# Covering a Strand Face and a C-Terminal Tail: A Worked Example in Minibinder Design

The surface at stake is a greasy patch of β-strand, flanked on one side by a charged stretch of helix and on the other by the loop that ends the chain. It belongs to the molybdopterin synthase sulfur carrier subunit of Alphaproteobacteria, a small protein that carries sulfur on its C-terminal glycine for molybdenum cofactor synthesis. The binder is a minibinder of 94 residues. All structures and effects described here come from computation on modelled interfaces; none was measured in the laboratory.

Target sequence: MKILYFSWLKEKVGKSLEEIEKPNEVHSIKDLIEFLENSSANHQNAFKHLKSIKVAVNKEFADFETLINEKDEIAFFPPVTGG

Starting binder sequence: QLSKEERKKDLKDLYLFDLRVHLNKLKKKYGVSDSFLQAFEKFVEGFLELLKNYAIANEIDEEELAYIFDYAFEGAIKFFLIFIKQNNQSNNQQ

In silico complex, binder last:
């Protein structure tokens, strides 16, 4: 699966893109976030404030309960808001 | 540490991605063709690139560029909806 990071998430994670094999215990976006948080301090810091993070699956808006598959493209990005 | 130029590019990439997700939702909801969506996305990408380059050349900071991109984003959605309405009304005149 491909994981994309934008803006300050990209800065905190230290990369714009990573590819991983979906772990067997990961079924939802929430599970993926927990897995990523446990994988490094950078990811833990990046996902510290979930209310400031939107997610898309295959270029469609998703929520943290959305189920994901091995070949999905996942994007984490901050909300786009007027100043 | 990212440079001011890199942060402006990252801001454009964020707005462009978010816009593409919104346009894809509207395309699916209203049945817009893939070719029209692709053409519209290329137009908006070029426009956001122009605004980013203007901001770099004039030392406009990221906060001000975000305001500019908010207006560009809102305008792009409104234009897209106009094209959808024109296309749907043409189909409904039959």

In the starting model, the binder's first helix does most of the work. Its L14 and F17 cover the target's strand residues F6, A56, A75 and F77, with L14 also reaching P78 and V80. Y15 and D18 rest on V80 as well. Further along, V21 sits over K59, E60 and F61, H22 touches F61, N24 hydrogen-bonds to the backbone of K59, and K28 forms a salt bridge with E60. At the other end, D10 pairs with K10 but lies close to the like-charged E11, which L2 also contacts. From the third helix, D70 hydrogen-bonds to the backbone of G82 in the target's tail. Each variant below changes the working design, meaning the best design so far.

1. The first mutation is Y15W, on the helix facing the tail. It is expected to weaken binding. Binder Y15 lies against target V80, and W15 does the same, so the listed contact survives. The larger indole may fit less comfortably in the same space, though the contacts do not show this directly. The working design keeps Y15.

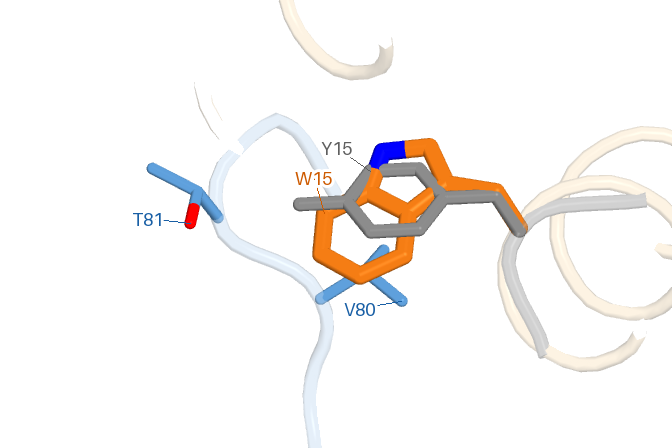
Binder mutation Y15W beside target residues V80 and T81, with the old side chain in gray, the new one in orange and the target in blue. Only one of the repeated predictions is pictured each time, with dashes for its possible hydrogen bonds; the text follows the consensus of the predictions, so the two can differ.

2. The next variant carries R7Q, near the start of the first helix. Its predicted outcome is a destabilized complex with the target. Binder R7 makes only a glancing contact with target E11, and Q7 makes no lasting one. The likely loss is a favorable attraction between a positive side chain and an acidic neighbor, which neutral glutamine cannot supply. R7 stays.

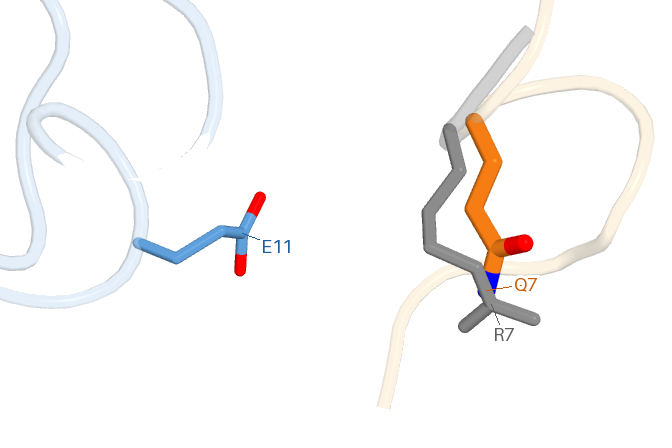
Binder mutation R7Q near target residue E11.

3. Two mutations now arrive together, D10E and D18E, each lengthening an acidic side chain without changing its charge. In the model they leave the hold of the binder on the target much looser than in the working design. Before the change, D10 pairs with target K10 and D18 rests on V80; afterwards the complex has no reliable predicted placement, so no new contacts can be read. Since charge is preserved, the added length is a reasonable suspect, but the pair cannot be separated. Both aspartates remain.

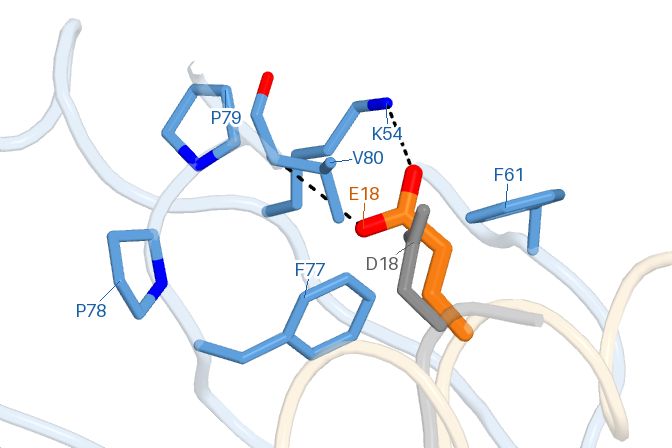
Binder mutation D18E near target residues K54, F61, F77 and V80.

4. Here the binder carries D10V, which replaces an acid with a small hydrophobic residue, and it is predicted to underperform the working design by a wide margin. D10 forms a salt bridge with target K10, while valine can offer neither charge nor hydrogen bond. Again the model does not settle on a dependable arrangement. Losing the partner for K10 probably matters more than any relief from D10's repulsion with E11. D10 stays.

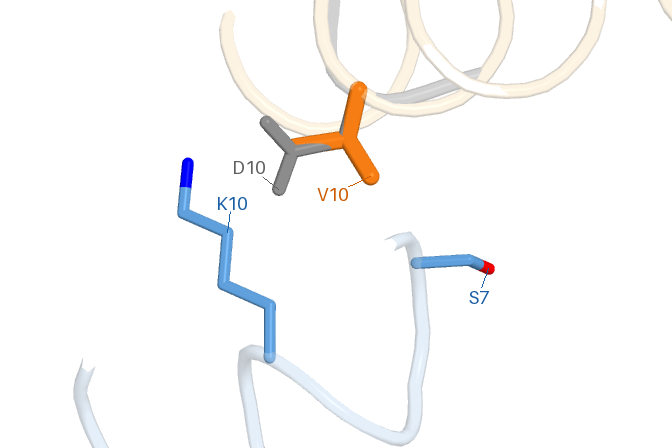
Binder mutation D10V, laid onto the earlier design's pose, near target residues S7 and K10.

5. What is modelled next is K25Q, on the first helix, and it appears to enhance binding to the target. K25 has no lasting contact, whereas Q25 lies against target F61. Elsewhere, binder D18 gains a salt bridge with target K54. A neutral side chain may settle beside the aromatic ring more readily than a charged one. The working design now carries Q25.

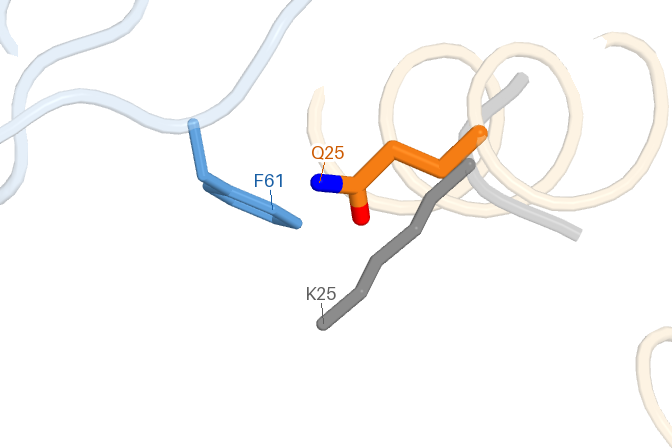
Binder mutation K25Q beside target residue F61.

6. D70S, on the third helix: no real change in predicted binding. In the current model D70 both touches and hydrogen-bonds to target T81, while S70 barely reaches it. The smaller side chain gives up visible contact at little apparent cost, which suggests that this hydrogen bond contributes little overall. The working design retains D70.

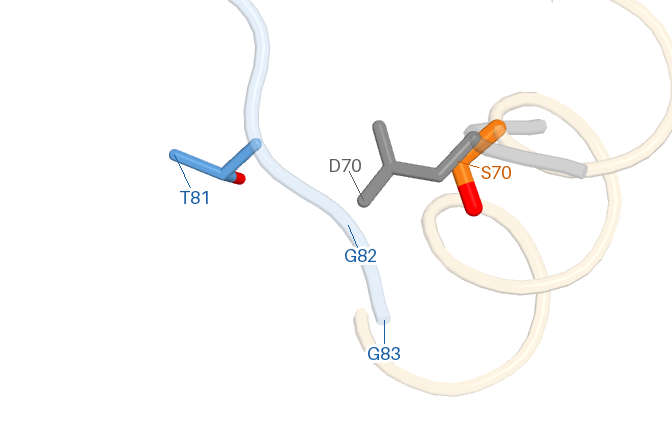
Binder mutation D70S near target residues T81, G82 and G83.

7. D10N and V21A, tried together, are expected to weaken binding. N10 loses the salt bridge but still touches and hydrogen-bonds to target K10. A21 keeps F61 but loses V21's contacts with K59 and E60. New contacts appear elsewhere, including binder D13 on F6, yet they do not rescue the prediction. Alanine's smaller hydrophobic surface is a plausible cause, although this variant alone cannot apportion the loss. Neither mutation is kept.

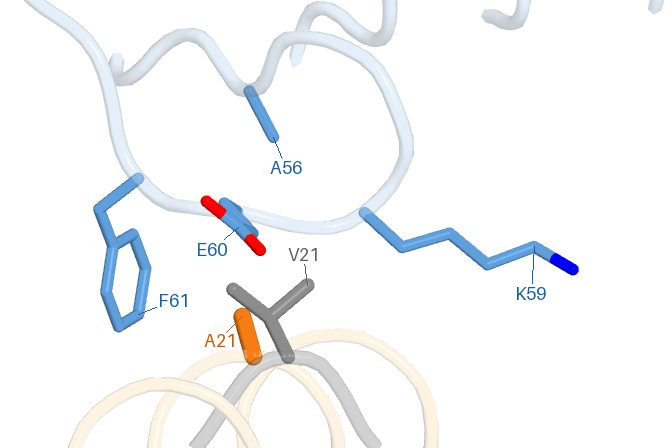
Binder mutation V21A near target residues A56, K59, E60 and F61.

8. D18V and D70S form the next pair. Their predicted outcome is a more stable complex with the target. V18 gives up D18's salt bridge with target K54 but rests on F77 as well as V80. S70 still touches T81, without the hydrogen bond. Because D70S alone makes little difference, the gain may lie mainly with D18V, whose hydrophobic side chain suits a hydrophobic surface; a joint effect remains possible. Both mutations enter the working design.

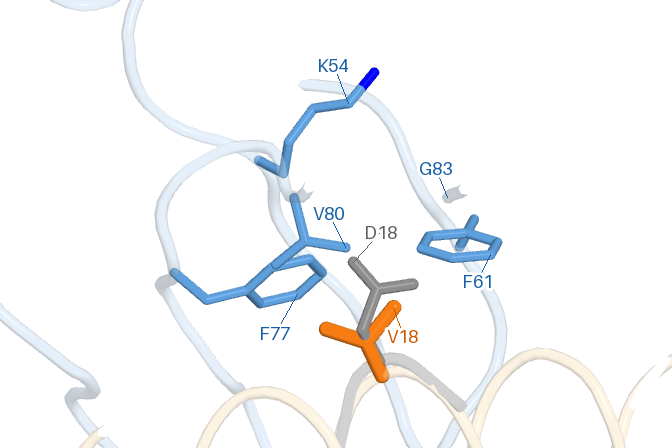
Binder mutation D18V near target residues K54, F61, F77 and V80.

9. K28H, toward the far end of the first helix, leaves the predicted hold of the binder on the target about as it was. K28 touches target E60 and forms a salt bridge with it; H28 makes only slight contact. The contacts alone would suggest a loss, so this exposed charge pair may be worth little here. K28 is retained.

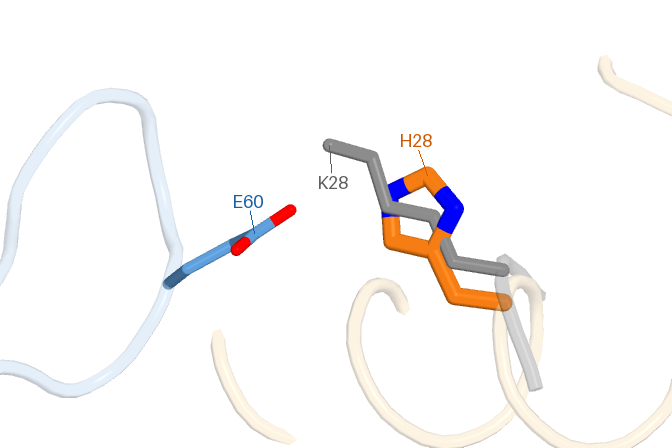
Binder mutation K28H near target residue E60.

10. Here the binder carries L14M, at the center of the greasy contact, and it is predicted to fall far short of the working design. M14 still touches target F6, F77, P78 and V80, just as L14 does. What disappears lies elsewhere: N24's hydrogen bond to the backbone of K59 and S70's contact with T81. Methionine's more flexible chain may pack less well, but the contacts do not fully explain so large a drop. L14 stays.

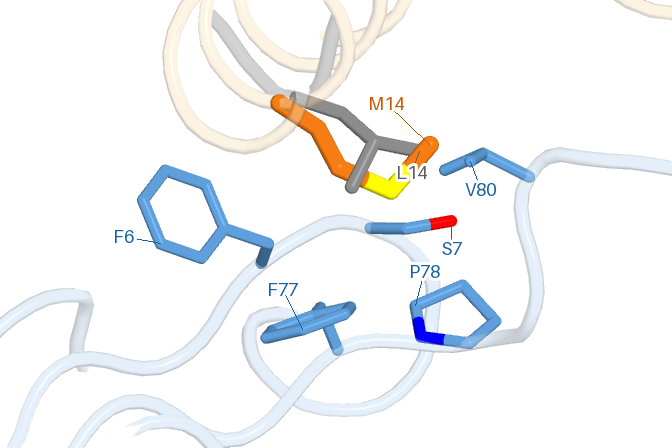
Binder mutation L14M near target residues F6, F77, P78 and V80.

11. What is modelled now is Y15M together with Q25R, and the pair appears to impair binding to the target severely. M15 still rests on V80, but R25 has no lasting contact where Q25 lay against F61. The N24 hydrogen bond to K59 and the S70 contact with T81 also vanish. Restoring a positive charge at position 25 fits the loss of contact there, though the share due to Y15M is unknown. Both changes are dropped.

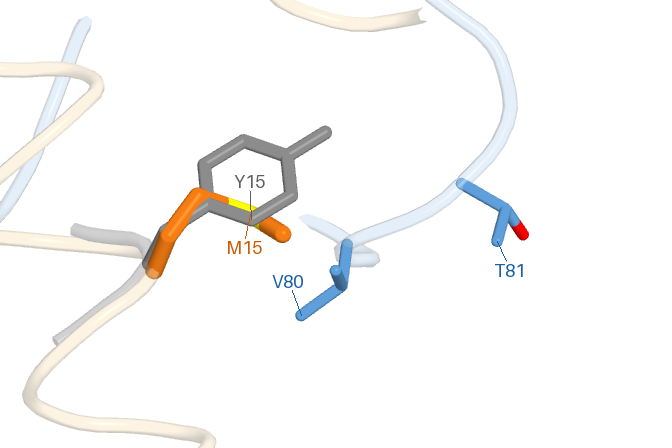
Binder mutation Y15M near target residues V80 and T81.

12. D10N with V21M: about the same predicted binding as the working design. N10 again keeps a hydrogen bond to target K10 without the salt bridge. M21 holds K59, E60 and F61 and extends to A56 and F77, while N24 loses its hydrogen bond to K59. The wider hydrophobic contact may offset what is lost elsewhere. The working design keeps D10 and V21.

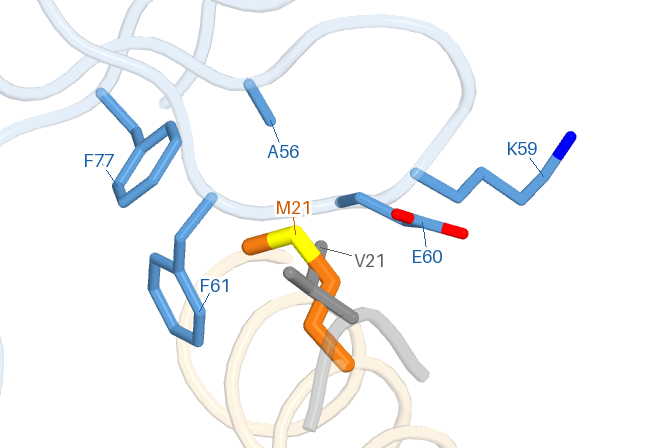
Binder mutation V21M near target residues A56, K59, E60, F61 and F77.

13. E74Q, on the third helix, is expected to improve binding. Both E74 and Q74 touch target G82, so the direct contact is unchanged. Elsewhere, Q25 exchanges its packing on F61 for a hydrogen bond to that residue's backbone, and S70 gains one to the backbone of T81. Removing a negative charge near the target's C-terminus, itself normally negative, may ease repulsion. Q74 joins the working design.

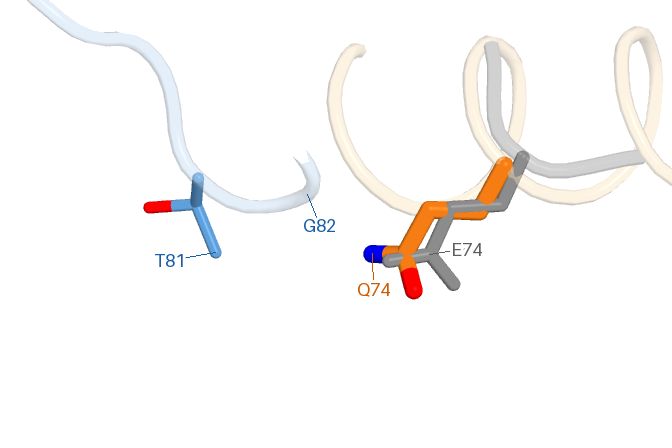
Binder mutation E74Q near target residues T81 and G82.

14. The next mutation is V21K, which places a charge in the middle of the first helix's contact surface. Its predicted outcome is a strongly destabilized complex with the target. K21 still touches K59 and F61 but loses E60. Around it, D10's packing on K10, F17's contact with A56 and N24's hydrogen bond to K59 are also lost. A positive side chain beside target K59 probably brings repulsion as well as poorer hydrophobic cover. V21 remains.

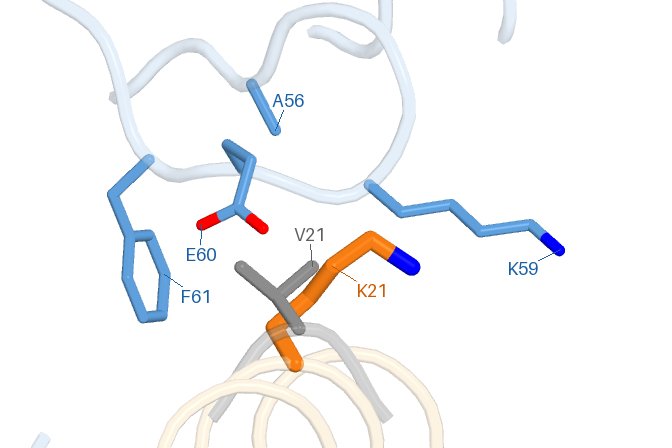
Binder mutation V21K near target residues A56, K59, E60 and F61.

15. Three mutations come together: Q1H, Y15H and F73R. They leave the predicted hold of the binder on the target tighter than in the working design. Position 1 has no lasting contact before or after, and H15 still rests on V80. R73 exchanges F73's packing on G82 and G83 for contact with V80 and hydrogen bonds to the backbone of T81 and G83. Those polar links offer a plausible reason, but the trio is not separated. All three are carried forward.

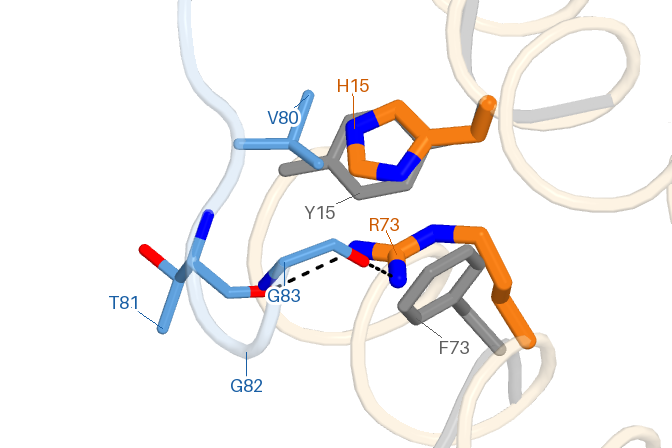
Binder mutations Y15H and F73R near target residues V80, T81, G82 and G83.

16. Here the binder carries L14I and F17M, both in its hydrophobic center, and it is predicted to underperform the working design by a wide margin. L14 covers target F77, P78 and V80, and F17 covers F6, A56, A75 and F77. With both changed, the model offers no dependable arrangement of the complex. Losing F17's aromatic ring and altering L14's shape may both hurt, but their shares cannot be divided. L14 and F17 stay.

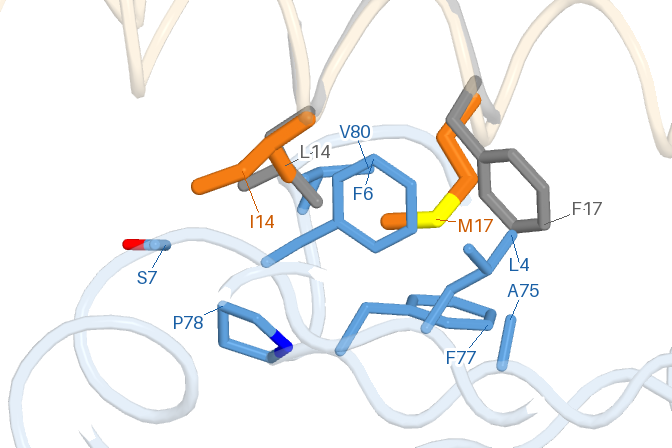
Binder mutations L14I and F17M, laid onto the earlier design's pose, near target residues F6, A75, F77 and V80.

The best design overall is therefore the one reached with Q1H, Y15H and F73R, which also carries D18V, K25Q, D70S and E74Q. It is predicted to bind far better than the starting design.

Final binder sequence: HLSKEERKKDLKDLHLFVLRVHLNQLKKKYGVSDSFLQAFEKFVEGFLELLKNYAIANEIDEEELAYIFSYARQGAIKFFLIFIKQNNQSNNQQ

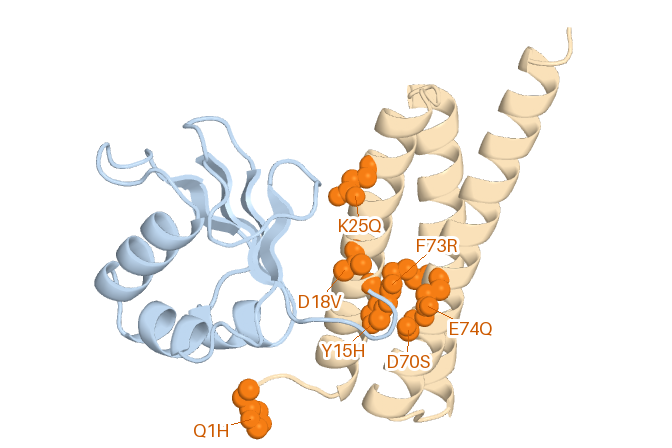
The whole final complex, with the target in pale blue, the binder in pale orange and the side chains that differ from the start as orange spheres.

What does this target want from a binder? The predictions favor a hydrophobic center on the first helix, set against the target's F6, A56, A75 and F77. Leucine at position 14 looks especially hard to replace: methionine alone is costly there. Phenylalanine at 17 is well placed, though its replacement was tried only alongside a change at 14. Position 18 appears to favor valine over an acid. Position 21 needs hydrophobic reach: valine serves well, methionine is tolerated in company with D10N, and lysine is strongly disfavored. Alanine looks too small, with the doubt that it too came with D10N.

Around that center, polar groups need to match their neighbors. Position 10 wants a partner for target K10. Aspartate serves, asparagine may be tolerated, and valine is a poor choice. Glutamine at 25 is favored over lysine beside F61, whereas the salt bridge from K28 to E60 seems dispensable. At position 15, tryptophan is disfavored; histidine is acceptable within a successful trio, but its own effect is unknown.

The target's tail, from V80 to G83, appears to welcome neutral or positive polar side chains from the third helix. Glutamine at 74 is favored over glutamate, serine at 70 is tolerated, and arginine at 73 is promising but not isolated. The predictions thus advise against burying charge in the greasy center, trimming its side chains, or judging a mutation by its contacts alone, since L14M keeps every direct contact and still fares badly.